The binder, a nanobody, covered a patch of helices and adjoining loops on the phosphocarrier protein HPr from Bacillota. All structures and effects on binding were computed from a model's assessment of the interface, and none was measured.

Target sequence: MIREEIQVGGPHGLHARPAARLVQEAAKFQSRLRLYRGEKVADVKSILEVMSLAARPGERIILEADGPDEKEAVERLRALIRGEVPS

Starting nanobody: QVKLQQSGGGLVQPGGSLRLSCAASESISNAIEMGWYRQAPGNQRELVATITSGGGTIYADSVKGRFTISRDNAKNTVYLQMNNLEPGDTAVYYCNLLLLPSSTKFYDYWGQGTQVTVSS

Folding the sequences together gives this model.
Amino acid sequence: MIREEIQVGGPHGLHARPAARLVQEAAKFQSRLRLYRGEKVADVKSILEVMSLAARPGERIILEADGPDEKEAVERLRALIRGEVPS
Amino acid sequence: QVKLQQSGGGLVQPGGSLRLSCAASESISNAIEMGWYRQAPGNQRELVATITSGGGTIYADSVKGRFTISRDNAKNTVYLQMNNLEPGDTAVYYCNLLLLPSSTKFYDYWGQGTQVTVSS
């Protein structure tokens, strides 16, 4: 299990389009994936839960990954949360 | 499936106003987010304004107080009212519709784009 604190990037945080991209990538991994923003928790494989976090730019959130591909999942999802534009 | 037809745009002097419209071929009541993006030559497409199904809005810092997004579900249309236009607002403006038909799938639709040019 990996837990990592990540600073939310991009000009508008995890709004609908970045959230949709993040969920799309998360669905490729076998690991259980969660985001924590204070008391809020989201399954990273659910766009409605991720959008409900309302994570803003510059906020620090925790990514939790638990499973056989947890390292690869964290590496990929970290880049997306930081606001890198996926092609 | 969903087609987005944009209208409005054109050439305007600095300080002028324009209203962009984006009509969807199907109901927009189920869209999780609708919005406007813009792209100037040599730049990436950037968010201008979005509106959620619940009415929440996001604006780029550069347009806050000057632009207003709104939606009319009866007409399946989203609008962008642009006031006090500046040369830096010159770009192709695209409307966007994000549908979530299931908890794990979403569809992303884009309008054809409309040119807005702000020049003295």
């Amino acid at each position: 299990m990996i837990r990592e604190e990540i600073q939310v990037g991009g000009p508008h945080g995890l709004h609908a389009r970045p959230a949709a991209r993040l969920v799309q990538e998360a669905a490729k991994f076998q690991s259980r994936l969660r985001l924590y923003r204070g008391e809020k928790v989201a399954d990273v494989k659910s766009i409605l839960e991720v959008m409900s976090l309302a994570a803003r730019p510059g906020e620090r959130i925790i990514l939790e990954a638990d499973g056989p591909d947890e390292k690869e999942a964290v590496e990929r999802l970290r880049a997306l949360i930081r606001g890198e534009v996926p092609s | 499936q969903v087609k987005l037809q944009q209208s409005g745009g054109g050439l305007v002097q600095p300080g002028g106003s324009l209203r962009l419209s984006c009509a969807a071929s199907e109901s927009i009541s189920n869209a999780i987010e609708m919005g406007w993006y813009r792209q100037a030559p040599g730049n990436q497409r950037e968010l201008v304004a979005t509106i959620t199904s619940g009415g929440g809005t996001i604006y780029a810092d550069s347009v806050k107080g000057r632009f207003t997004i709104s939606r009319d579900n009866a007409k399946n249309t989203v609008y962008l009212q642009m006031n006090n236009l500046e040369p830096g607002d010159t770009a192709v403006y695209y409307c966007n519709l994000l549908l979530l038909p299931s908890s794990t799938k979403f569809y992303d639709y884009w309008g054809q784009g409309t040119q807005v040019t702000v020049s003295s």

Residues were numbered sequentially along each chain, not by an antibody scheme, and all swaps were in the binder. Initially, its Glu33 (CDR1) and Leu98 (CDR3) lay against target Ala16, Ile58 (CDR2) against His12 and His15, and framework Leu47 against His12. Elsewhere in CDR3, Leu100 met target Ile47, Phe106 covered Ala20 and Gln24, and Asp108 formed a salt bridge with Arg17.

In round 1, Glu33Gln/Asn96Val/Leu100His decreased predicted affinity. Glu33 had rested on target Ala16, Asn96 had grazed Arg17, and Leu100 had packed against Ile47. The variant could not be placed reliably, so its contacts were unknown, though histidine may have suited the hydrophobic Ile47 poorly.

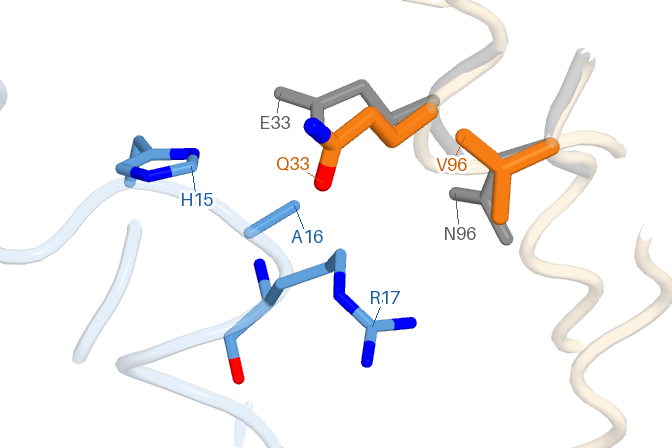
Glu33Gln/Asn96Val overlaid on the earlier pose near target His15, Ala16 and Arg17, with old side chains gray, new ones orange and target residues blue. In every panel, a dashed line is a polar contact in that particular model; some don't hold up in repeat predictions, and the text doesn't count them.

Round 2, Ile58Val/Leu100Arg/Phe106Tyr, also lowered predicted affinity. It altered the residues facing the target histidines, Ile47 and Ala20/Gln24, and again no dependable pose emerged. A charge beside Ile47 was one possible cause. The starting design remained the running best.

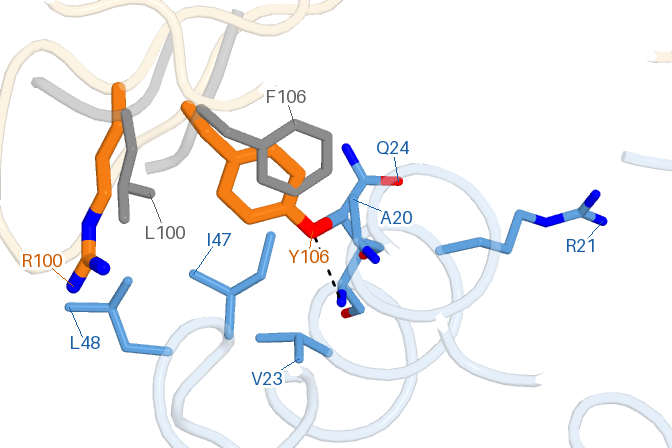
Phe106Tyr and Leu100Arg near target Ala20, Gln24 and Ile47.

With Ser53Phe/Gly54Leu/Thr104Ser in round 3, predicted affinity increased. None of the old residues had held a steady contact. In CDR2, Phe53 now lay on target Met51 and Leu54 on Leu48, plausibly burying exposed hydrophobic surface, while Ser104 in CDR3 skimmed Gln24. Framework Tyr37 gained a hydrogen bond to target Arg17, and Phe106 reached Arg21. All three swaps were kept.

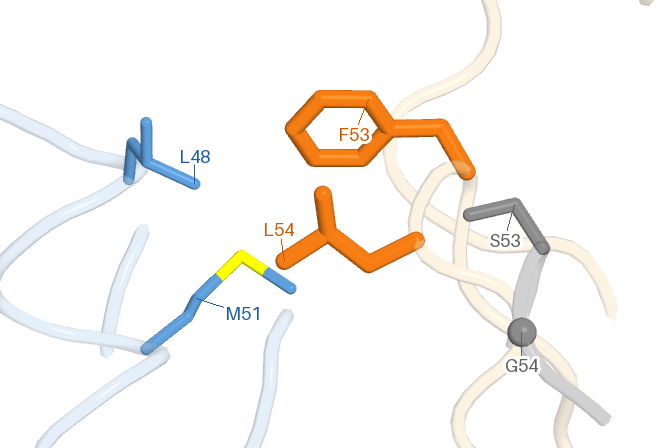
Ser53Phe and Gly54Leu beside target Leu48 and Met51.

Thr52Asp/Leu98Met raised predicted affinity again in round 4 and was carried forward. Position 52 packed on target Met51 and position 98 on Arg17 both before and after, and the Tyr37 hydrogen bond disappeared. The contacts did not explain the gain.

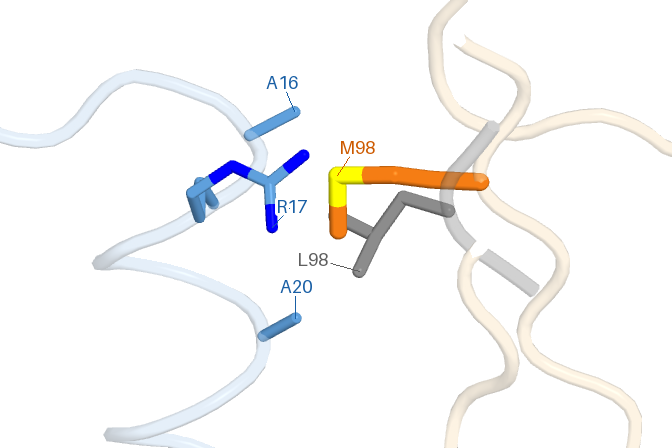
Leu98Met beside target Ala16, Arg17 and Ala20.

Round 5 introduced Leu100Ala/Ser103Thr/Phe106Val, and predicted affinity increased. Ala100 drew back from target Ile47, while position 103 exchanged faint contacts around Gln24 for a backbone-to-backbone hydrogen bond with Ile47. Val106 retained target Ala20 and took up Ile47 in place of Arg21 and Gln24, and Tyr37 regained Arg17. Smaller side chains may have let CDR3 settle against the target's main chain. This became the running best.

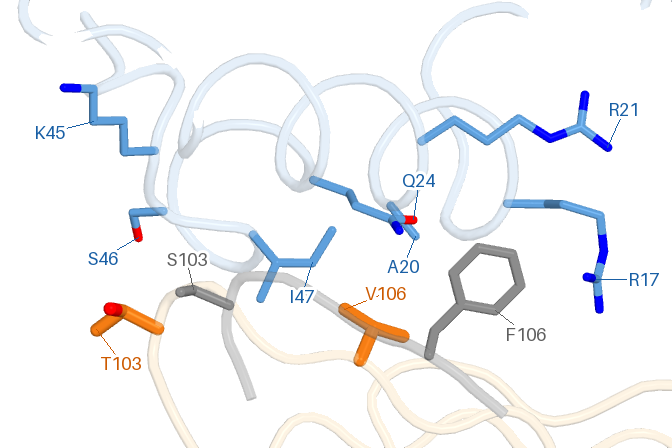
Phe106Val and Ser103Thr near target Ala20, Gln24 and Ile47.

Thr103Ala/Lys105Gln/Val106Thr left predicted affinity essentially unchanged in round 6. The backbone bond at 103 and the packing at 106 were lost. However, Gln105 made a backbone hydrogen bond to target Gln24, Pro101 took over Ala20 and Ile47, and Ile32 met Ala16, perhaps compensating. The swaps were not kept.

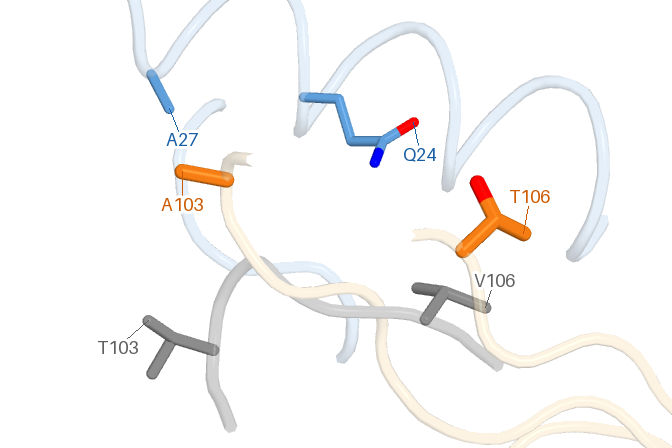
Thr103Ala and Val106Thr near target Gln24 and Ala27, with the old binder overlaid on the new pose.

Predicted affinity fell sharply with Phe53Ile/Met98Ser/Ser104Tyr in round 7. Phe53 had covered target Leu48 and Met51, and Met98 had covered Ala16 and Arg17, but their smaller replacements made only glancing contact. Tyr104, like the serine, stayed peripheral. Asp52 and Leu54 gained packing, yet Ile32 lost target Met51 and Val106 lost Ile47. Reduced hydrophobic burial probably contributed, and the variant was dropped.

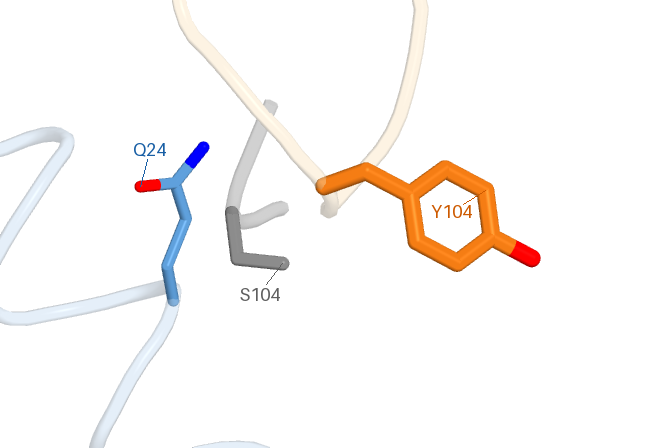
Ser104Tyr near target Gln24, with the old binder overlaid on the new pose.

In round 8, Leu99Val/Thr103Ala/Tyr107Ala increased predicted affinity and became the running best. Positions 99 and 107 had no steady target contact before or after. Ala103 kept the backbone bond to target Ile47 and added packing on Ser46, which Leu54 accompanied by reaching Ser52. Since Thr103Ala had lost that bond in round 6, its fit appeared to depend on the surrounding loop.

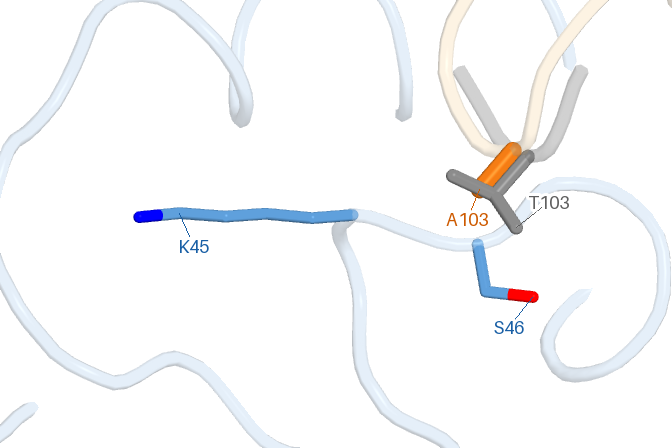
Thr103Ala beside target Lys45 and Ser46.

Ala100Leu/Ser102Thr/Val106Thr decreased predicted affinity in round 9. Leu100 packed on target Ile47 and Leu48, where alanine had only brushed Ile47. Position 102 lost its faint contact with Ile47, and Thr106 loosened from Ala20 and Ile47, nonpolar partners with little to offer a hydroxyl.

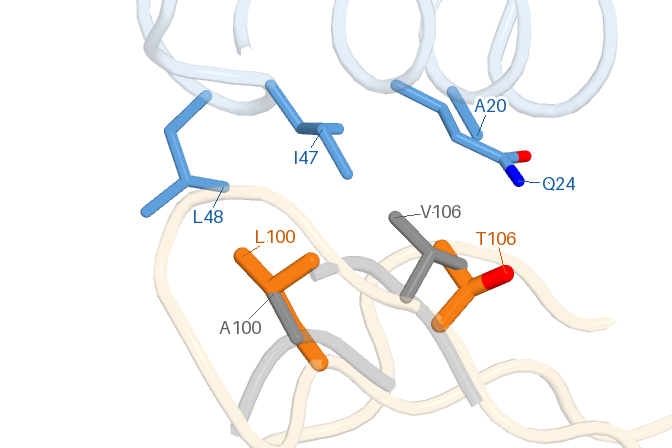
Val106Thr and Ala100Leu near target Ala20, Ile47 and Leu48.

Round 10 tested Ala100Leu/Val106Thr alone, and predicted affinity still decreased. The same exchange of packing from position 106 to 100 recurred, so Ser102Thr was not needed for the decline.

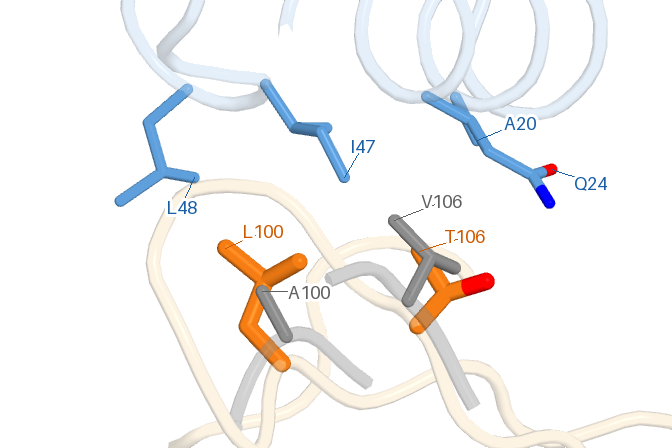
Val106Thr and Ala100Leu with target Ala20, Gln24, Ile47 and Leu48.

A large decrease in predicted affinity followed Ala100Leu/Lys105Gln in round 11. Leu100 again covered target Ile47 and Leu48, and Gln105 grazed Ile47 where lysine had made no steady contact. Val106, although unchanged, lost Ile47, suggesting that the leucine competed with it for that side chain.

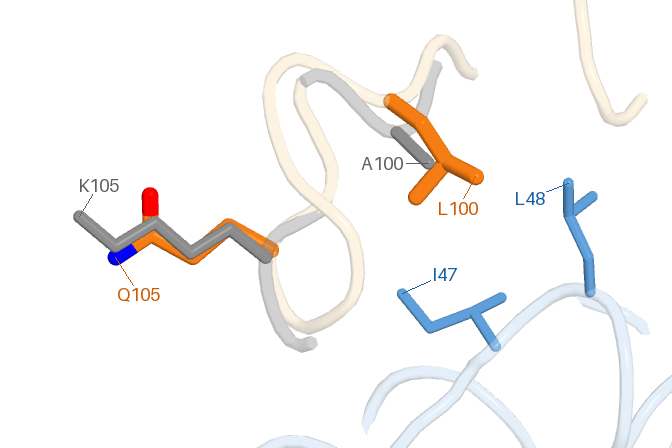
Ala100Leu and Lys105Gln near target Ile47 and Leu48.

Asn30Gly/Ala100Leu/Lys105Gln likewise cut predicted affinity steeply in round 12. Positions 30 (CDR1) and 105 stayed off the target. Leu100 packed on Ile47, while Val106 again lost it and Leu54 lost target Ser52. Leucine at 100 had now repeatedly accompanied a decline in this loop, although it was never tested singly. The round 8 design remained the running best.

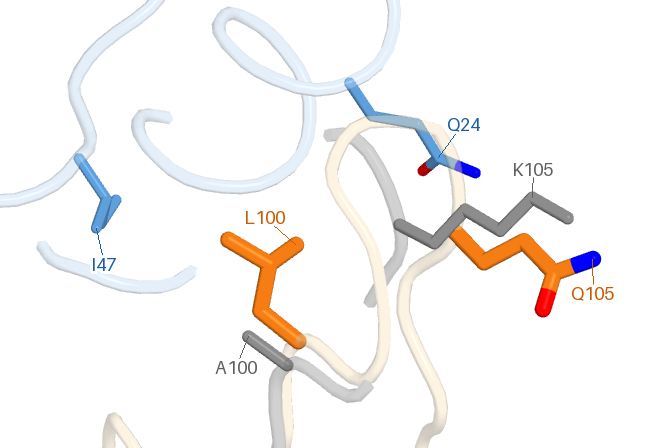
Ala100Leu and Lys105Gln near target Gln24 and Ile47, with the old binder overlaid on the new pose.

In round 13, predicted affinity decreased with Asp52Thr/Tyr59Gly/Ser104Asp. CDR2 positions 52 and 59 remained marginal at target Met51 and His12, and Asp104 traded several light contacts for packing on Ala27. Binder Ile32, Glu33 and Leu47 gained contacts with target Ala16, His15 and His12, respectively, so the contacts left the decline unexplained.

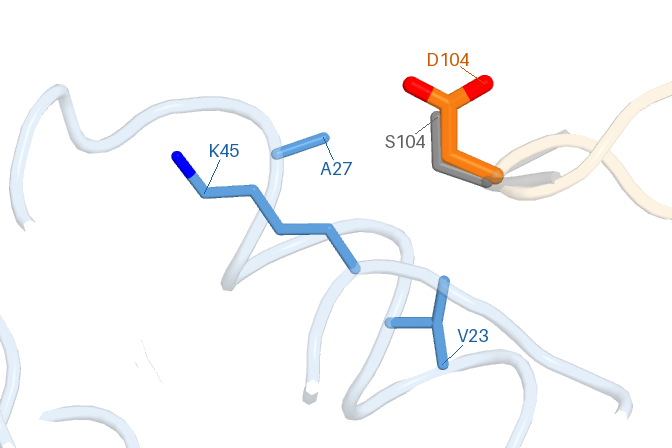
Ser104Asp near target Val23, Ala27 and Lys45.

Glu33Asp/Phe53Tyr/Ala103Leu reduced predicted affinity in round 14. The shorter Asp33 still touched target Ala16 but lacked glutamate's hydrogen bond to its backbone. Tyr53 kept Leu48 and Met51 and bonded to Ser52, which Leu54 no longer touched. Leu103 preserved the backbone bond but lost target Ser46. These losses may have outweighed the new bond.

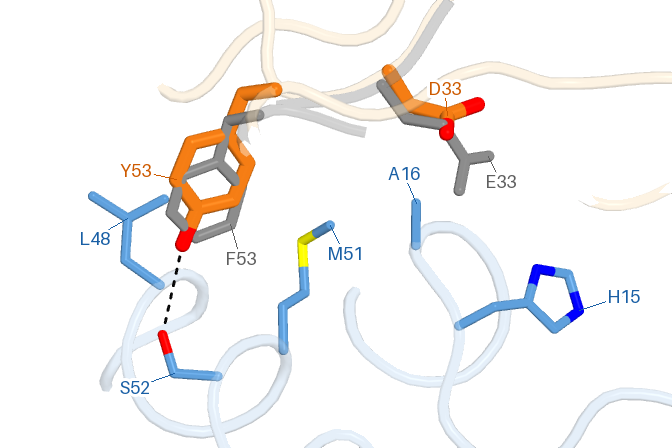
Phe53Tyr and Glu33Asp near target Ala16, Leu48, Met51 and Ser52.

Round 15, Tyr59Trp/Asn96Asp/Ala103Tyr, also decreased predicted affinity. Position 59 remained marginal, and Asp96 turned a hydrogen bond with target Arg17 into a salt bridge. Tyr103 bonded to target Asp43 and Glu49 and packed around Lys45, but the backbone bond to Ile47 vanished, as did Leu54's contact with Ser52. The added polar contacts may not have repaid the cost of shedding water.

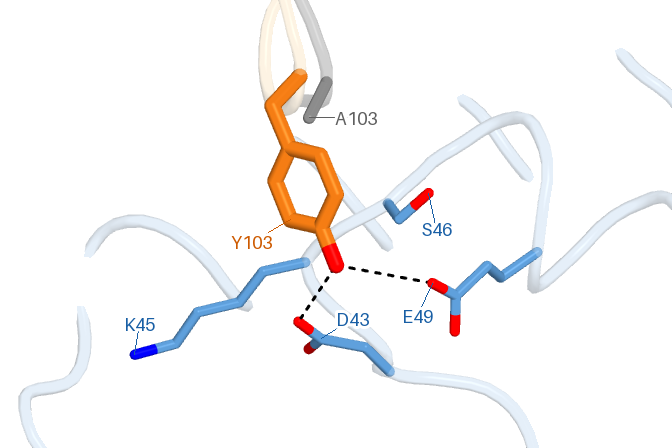
Ala103Tyr among target Asp43, Lys45, Ser46 and Glu49.

With Glu33Ile/Phe53Ile/Val106Lys in round 16, predicted affinity dropped steeply. The swaps removed the side chain bonded to target Ala16, the ring over Leu48 and Met51, and the valine on Ala20 and Ile47. No reliable pose was obtained, so the loss could not be apportioned.

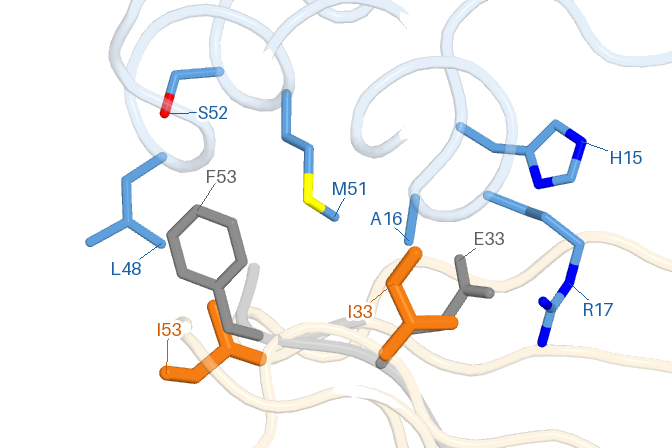
Glu33Ile and Phe53Ile overlaid on the earlier pose near target Ala16, Leu48 and Met51.

The round 8 design, combining the swaps of rounds 3, 4, 5 and 8, was the best overall. Its predicted affinity was far above the starting design's, and its interface was modelled with moderate confidence.

Final nanobody: QVKLQQSGGGLVQPGGSLRLSCAASESISNAIEMGWYRQAPGNQRELVATIDFLGGTIYADSVKGRFTISRDNAKNTVYLQMNNLEPGDTAVYYCNLMVAPSASKVADYWGQGTQVTVSS

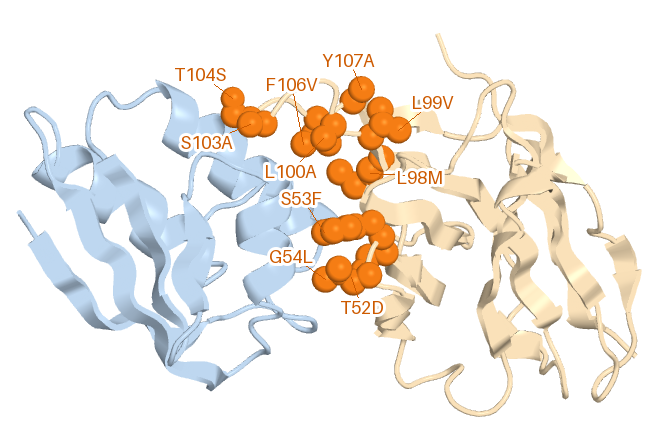
The final complex, with the target pale blue, the binder pale orange and side chains differing from the start as orange spheres.

Although no swap was tested alone, the predictions favored hydrophobic cover for target Ile47, Leu48, Met51 and Ser52, supplied by binder Ile32, Phe53 and Leu54. Target Arg17 was met by polar Tyr37, Asn96 and Asp108, with Met98 and Trp110 packed alongside. Glu33 had the length to reach the backbone of target Ala16, and Ile58 covered His12 and His15. In CDR3, the predictions favored compact residues: alanine at 100, alanine at 103 with its backbone bonded to target Ile47, and valine at 106 against Ala20 and Ile47. Designs fared worse when they restored bulk at 100, enlarged Ala103, replaced Glu33, put isoleucine at 53 or charged position 106. Extra contacts alone did not ensure higher predicted affinity.